# Side-chain replacements in a minibinder against CcgAII

The starting design is a 63-residue minibinder with three helices, modelled against the CcgAII protein from Enterobacterales.

Target: MLEHKFKTVRELKDALNECPDDAEIDISELPNNISRHGLTTVFDGKKVLICEYHDYEIINKYRNIFSELSKTEQSRCGCVYEMYQRNLSTAIDGYLSELTQEDKRKVIQLARAEFDYISPEEITEAIRQNQEDGYCSHGLDPNCCPLGCGDI

Starting binder: SIEEKFEEVKRLHKEHYRNPTEENREKLFEAVRKALEDPEFEKLPKKQRRAVQKIYEFKQKFY

This is the structural model for those sequences.
Amino acid sequence: MLEHKFKTVRELKDALNECPDDAEIDISELPNNISRHGLTTVFDGKKVLICEYHDYEIINKYRNIFSELSKTEQSRCGCVYEMYQRNLSTAIDGYLSELTQEDKRKVIQLARAEFDYISPEEITEAIRQNQEDGYCSHGLDPNCCPLGCGDI
Amino acid sequence: SIEEKFEEVKRLHKEHYRNPTEENREKLFEAVRKALEDPEFEKLPKKQRRAVQKIYEFKQKFY
Repeated sequence: MLEHKFKTVRELKDALNECPDDAEIDISELPNNISRHGLTTVFDGKKVLICEYHDYEIINKYRNIFSELSKTEQSRCGCVYEMYQRNLSTAIDGYLSELTQEDKRKVIQLARAEFDYISPEEITEAIRQNQEDGYCSHGLDPNCCPLGCGDI
Repeated sequence: SIEEKFEEVKRLHKEHYRNPTEENREKLFEAVRKALEDPEFEKLPKKQRRAVQKIYEFKQKFY
């Protein structure tokens, strides 16, 4: 994978000279037309992505971190989706606390789009809604919950 | 009976939660498939059907 930062037309031309003329072009799913950190090309062998360099680094870093967290939580939630979602979201919250507000918003957007992230407030509301509907905090009838919520 | 199939799903779900091996997970998924394929599945109470369906949706999302 080839990456080339650019801020000028010359730098962009130089970056593109290393790519095939028939490479497809894509632009970041999260466009930011006001970039103080510059832009980059990222070539994966078939496609050139144009995005903010800082955004590319941040999103790629946290996608990798959250993917490993997701694998861990998938394996230990007992096939109970609400446990997976809450445990993963709580782990994600630990990483959000040290980010600037700008980076936090972008990382939250990633987490919501790819990792089913919900905020602590949303978790609290989901638990309250489950109780109102007659379910345990894990979204199941207490007598069906493998965690024993109905075993009292 | 569909009731017996549901009780087997419930038992295997607890077993998988207590001991989360690939073997126990696959046993759980097989029991879920058998329950969902039973033409009498819709005779189960709504909360029981929902419990089985949530395991199936988990399987489809991650496996």

Binder helix 1 lies across target G78 and the stretch from N143 to L147, while helix 2 touches target C79. Helix 3 runs from target Y135 and D141 past E82 to Y81, Y84 and D116, mixing aromatic packing with salt bridges. All structures and effects on binding described here are a model's reasonable guesses, not measurements.

Each variant is compared with the parent sequence, meaning the best design up to that point.

## H13N

Binder H13, in helix 1, hydrogen-bonds to the backbone of target G78 and rests against target P146. Replacing it with asparagine is predicted to destabilize the complex.

N13 keeps the P146 contact but loses the hydrogen bond, and neighboring binder contacts shift. Asparagine is probably too short to reach the G78 backbone from here.

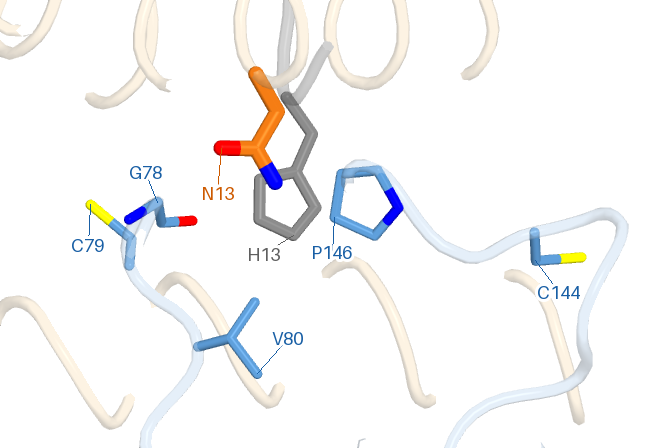
H13N beside target G78, C79, V80, C144 and P146, with the old side chain gray, the new one orange and target residues blue. Here and below, any dashes link polar atoms that lie close in one sampled model; only those that persist from model to model count as bonds in the text.

## F29L

Binder F29, in helix 2, leans on target C79. The calculation rates leucine about equally, so the parent sequence stays.

L29 has no consistent contact with the target, which suggests that the ring's contact with C79 contributes little.

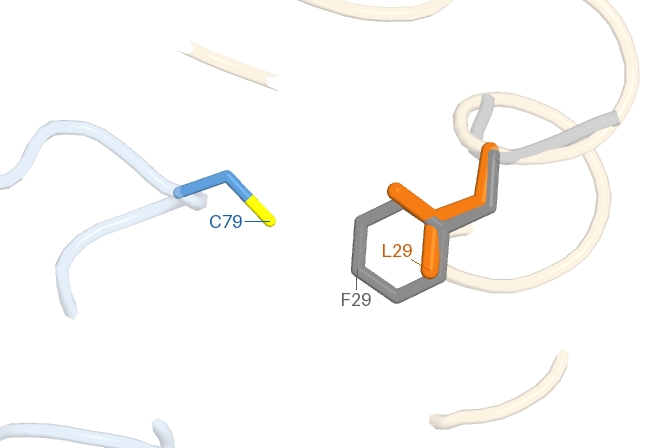
F29L with target C79.

## H13M + F29K + F62Y

This variant changes binder H13, which meets target G78 and P146, F29, which meets C79, and F62, which sits against Q74 and Y84 at the end of helix 3. The combination is strongly disfavored by the calculation.

The model cannot place the binder reliably, so there are no new contacts to interpret. Methionine cannot make histidine's hydrogen bond, but the blame could equally lie with the other replacements.

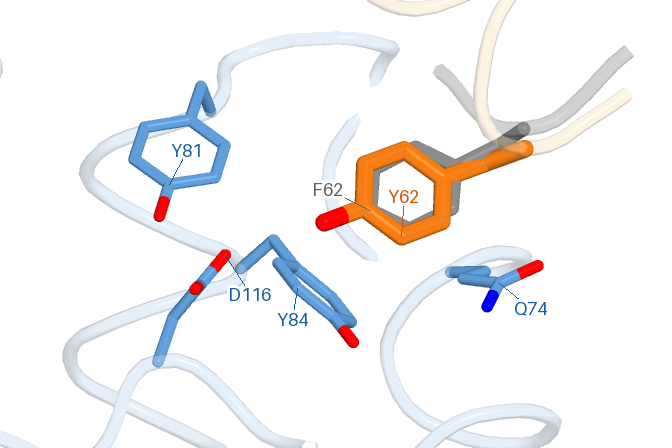
F62Y with target Q74, Y81, Y84 and D116.

## L28F

Binder L28, also in helix 2, touches target C79. Phenylalanine here is predicted to destabilize the complex.

F28 still meets C79. Elsewhere, binder F6 and K10 settle against target C144, but K10 loses its hydrogen bond to the target N143 backbone and binder K47 its salt bridge to target D141. The larger ring may nudge the whole binder out of register.

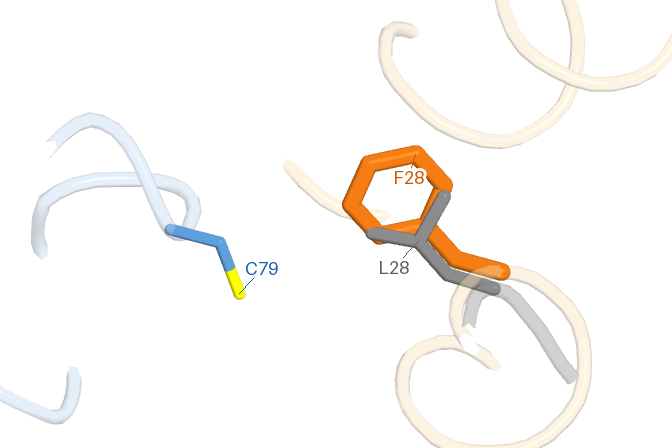
L28F with target C79.

## Q48M

Binder Q48, in helix 3, only grazes target C144. Methionine leaves the predicted stability essentially unchanged and is not kept.

M48 makes the same glancing contact. The position seems too peripheral for a greasier side chain to help.

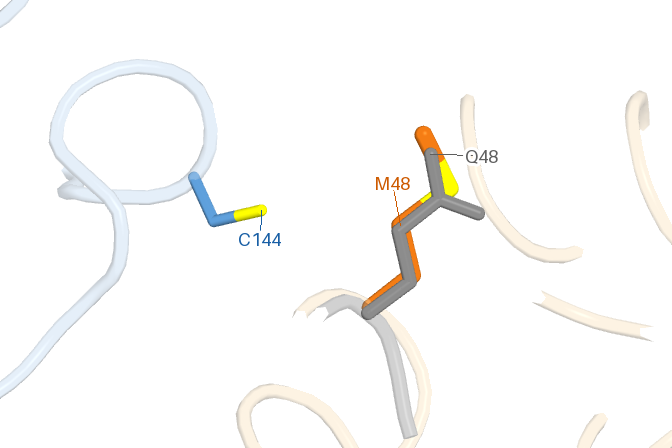
Q48M with target C144.

## K54S

Binder K54, in helix 3, forms a salt bridge with target E82 and lies along target L140. The calculation disfavors serine.

S54 merely brushes target C79 and L140. The binder also loses the K47 salt bridge to target D141 and the F58 contact with target V80, despite small gains elsewhere. Lysine likely suits this site because its long carbon chain covers L140 while its charged tip reaches E82. Serine can do neither.

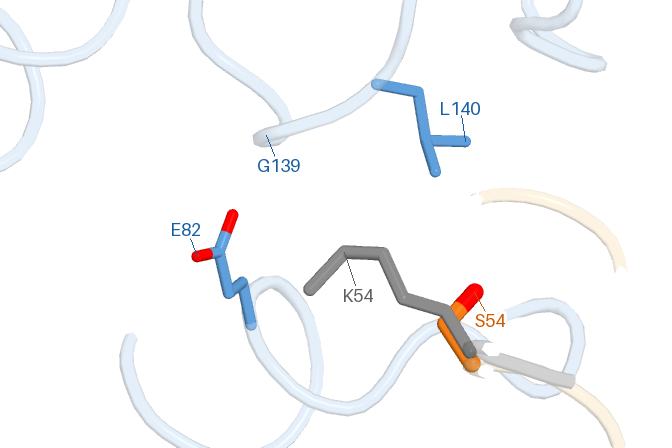
K54S with target E82, G139 and L140.

## H16L

Binder H16, in helix 1, rests on target G78. Leucine is predicted to stabilize the complex, and H16L enters the parent sequence.

L16 covers both G78 and C79 of the target. Binder R25 also reaches C79, while Y17 slips off target P146. A nonpolar side chain plausibly fits this glycine and cysteine surface better than a histidine that made no hydrogen bond to it.

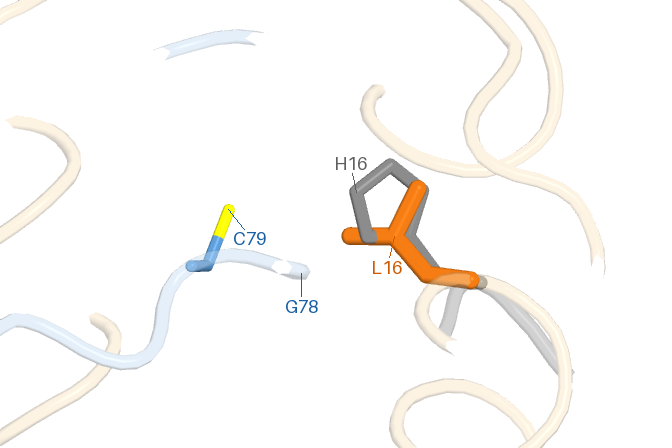
H16L with target G78 and C79.

## Y17L

In the new parent sequence, binder Y17 in helix 1 contacts target L147. Leucine is neither favored nor disfavored, so tyrosine stays.

L17 touches target G78 and P146 as well as L147. The broader contact brings no predicted gain here, perhaps because it only makes up for the lost ring.

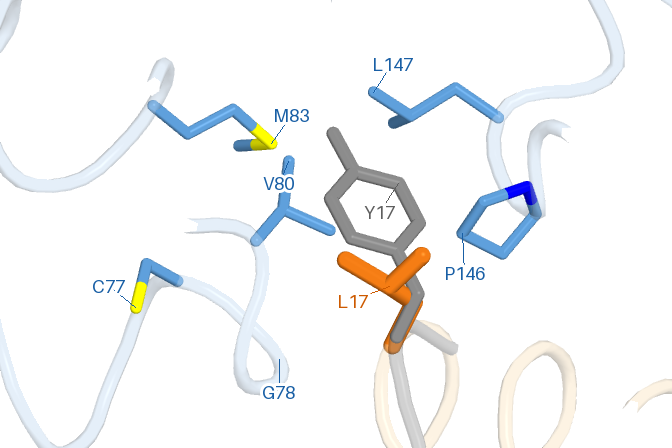
Y17L with target C77, G78, V80, M83, P146 and L147.

## H13D + L16V + I55Y

Binder H13 bonds to the target G78 backbone and touches P146, L16 covers G78 and C79, and I55 in helix 3 skims C79. Replacing all three is predicted to destabilize the complex severely.

No dependable binding arrangement emerges. Aspartate normally cannot donate a side-chain hydrogen bond, valine has less reach than leucine, and tyrosine adds bulk. Any of these could matter, and the variant does not separate them.

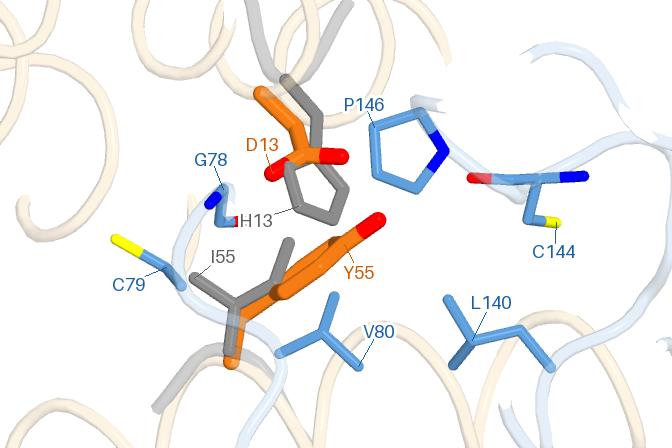
H13D and I55Y with target G78, C79, V80, L140, C144 and P146.

## H13Q

Here binder H13, with its hydrogen bond to target G78 and contact with P146, is replaced alone. Glutamine is favored by the calculation and joins H16L in the parent sequence.

Q13 preserves both interactions. Binder Y17 now meets target G78, P20 meets R76 and F58 meets Q74, while binder L16 and R25 leave target C79. Glutamine offers the same amide as asparagine on a longer arm, so reach probably explains their opposite outcomes. Its advantage over histidine is less clear, though flexibility may let the neighbors seat better.

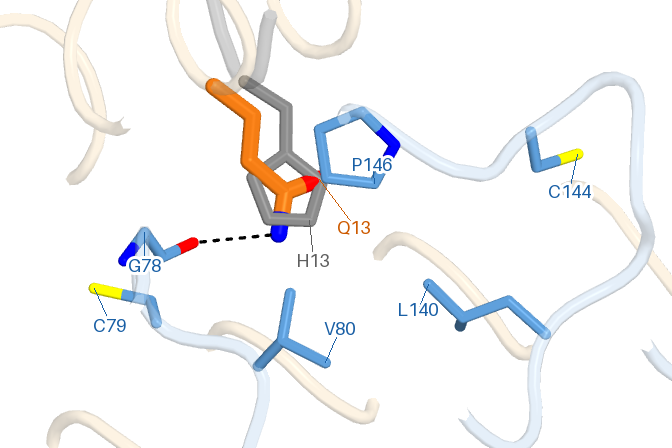
H13Q with target G78, C79, V80, L140, C144 and P146.

## P20V + I55H + F62W

Binder P20, in the loop after helix 1, touches target R76. Binder I55 lightly contacts target C79, and F62 lies against Q74, Y81 and Y84. The calculation heavily disfavors this variant.

The binder's position becomes too uncertain to read contacts from. A loosened loop, a polar group near C79 or an oversized ring at position 62 are all possible causes.

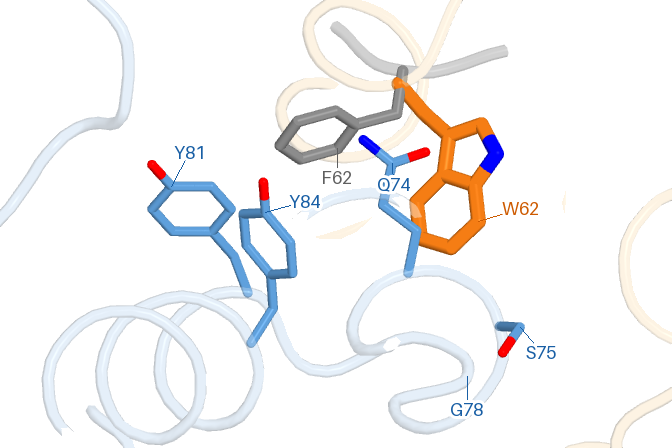
F62W with target Q74, S75, G78, Y81 and Y84.

## K61R

Binder K61, late in helix 3, lies against target Y81 and forms a salt bridge with target D116. Predicted stability is about the same with arginine, and lysine is retained.

R61 keeps the salt bridge but gives up Y81. Either positive side chain appears adequate opposite D116.

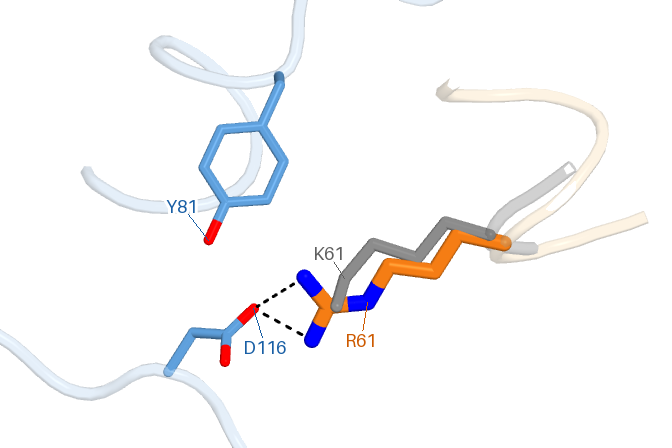
K61R with target Y81 and D116.

## K10Y + Y17L + P39G

Binder K10, in helix 1, hydrogen-bonds to the target N143 backbone in the starting model. Binder Y17 now touches target G78 and L147, and P39, in the loop before helix 3, has no lasting target contact. Together, the replacements are predicted to stabilize the complex, and all three are carried forward.

Y10 lies on target C144 and C145 and hydrogen-bonds to the C145 backbone. L17 nestles among target C77, G78, M83, P146 and L147, while G39 stays off the interface. Binder A51 and F58 ease away from target C144 and Q74, respectively.

Tyrosine's ring and hydroxyl seem well matched to a nonpolar patch with exposed backbone. Still, no single replacement can take the credit: Y17L alone was neutral in an earlier parent sequence, and the other two are not tested separately.

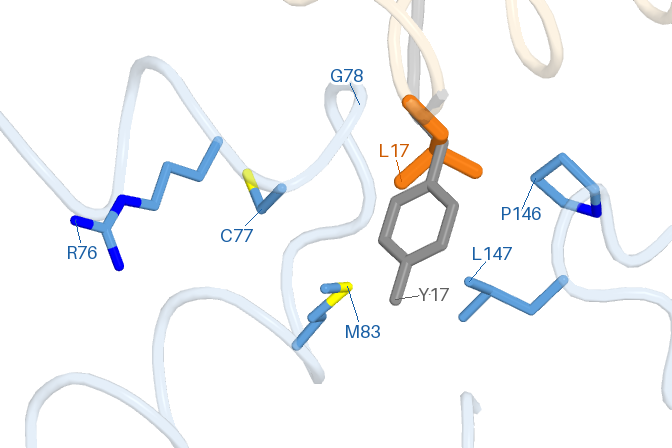
Y17L with target R76, C77, G78, M83, P146 and L147.

## K54I + F58L + F62W

All three positions lie in binder helix 3. K54 engages target E82 and L140, F58 spans C77, C79, V80 and Y81, and F62 meets Q74, Y81 and Y84. A large destabilization of the complex is predicted.

I54 loses steady contact with the target, L58 retains only C79 and Y81, and W62 trades Y81 for C77. Binder K61 also leaves target Y81. New contacts, including a hydrogen bond from binder Q13 to the target C79 backbone, do not compensate. Losing the E82 salt bridge echoes K54S, though the changed aromatic packing may contribute too.

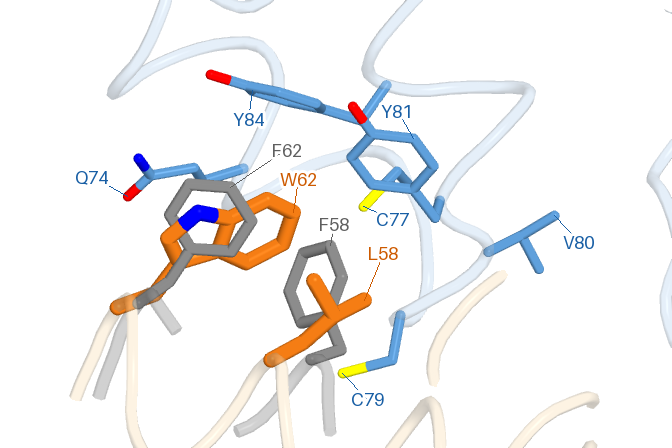
F58L and F62W with target Q74, C77, C79, V80, Y81 and Y84.

## L17D + P20D + F58I

Binder L17 sits in the largely nonpolar patch around target M83, P146 and L147. Binder P20 touches target R76, and F58 covers C77 and C79 through Y81. This set is sharply disfavored by the calculation.

The model finds no trustworthy placement. Burying a charge at position 17 could be costly, as could losing the ring at 58, but their effects cannot be separated from that of P20D.

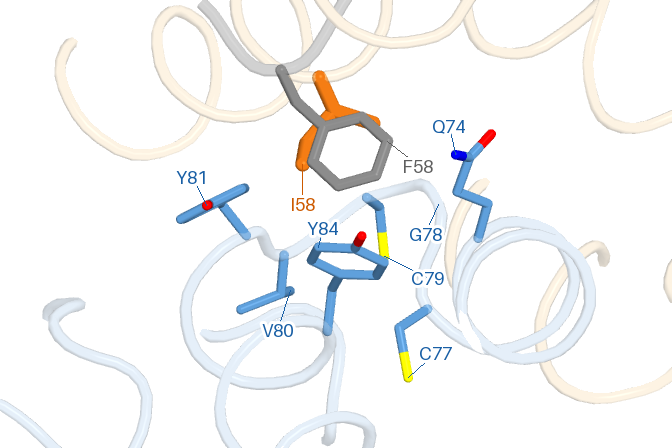
F58I with target Q74, C77, G78, C79, V80, Y81 and Y84.

## A51D

Binder A51, in helix 3, makes only faint contact with target L140 and C144. Aspartate has no clear effect on predicted stability and is not adopted.

D51 rests against L140 and hydrogen-bonds to the target D141 backbone, and binder K47 gains a hydrogen bond to the target G134 backbone. Binder Y10, however, loses its bond to target C145. The gains and losses may simply cancel.

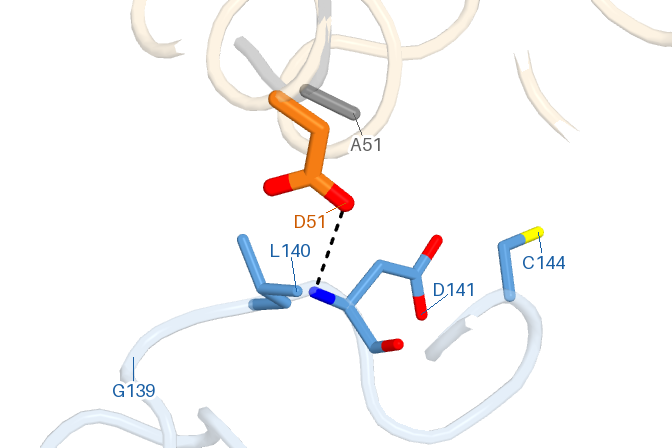
A51D with target G139, L140, D141 and C144.

## The final design

The best design carries K10Y + H13Q + H16L + Y17L + P39G. The calculation favors it by a wide margin over the start and models its interface with confidence.

Final binder: SIEEKFEEVYRLQKELLRNPTEENREKLFEAVRKALEDGEFEKLPKKQRRAVQKIYEFKQKFY

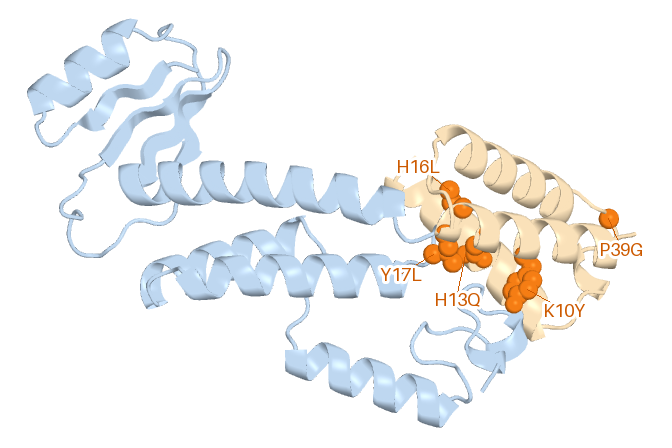
The whole final complex, with the target pale blue, the binder pale orange and side chains that differ from the start as orange spheres.

## What this target wants from a binder

On binder helix 1, the predictions favor a residue at 13 that can reach and hydrogen-bond to the target G78 backbone, with glutamine the best of those tried. They also favor leucine at 16 over G78. Tyrosine at 10 against target C144 and C145, and leucine at 17 near M83, P146 and L147, are supported as a group with P39G.

On helix 3, the predictions favor a long, positive side chain at 54 opposite target E82, and accept lysine or arginine at 61 opposite D116. Phenylalanines at 58 and 62 cover the target surface around Y81. Every variant changing them is strongly disfavored, although each carries other replacements too.

Binder positions 29, 48 and 51 tolerate the single replacements tried, without predicted benefit. The predictions argue against short side chains at 13 and 54, extra bulk at 28 and, more tentatively, a negative charge at 17.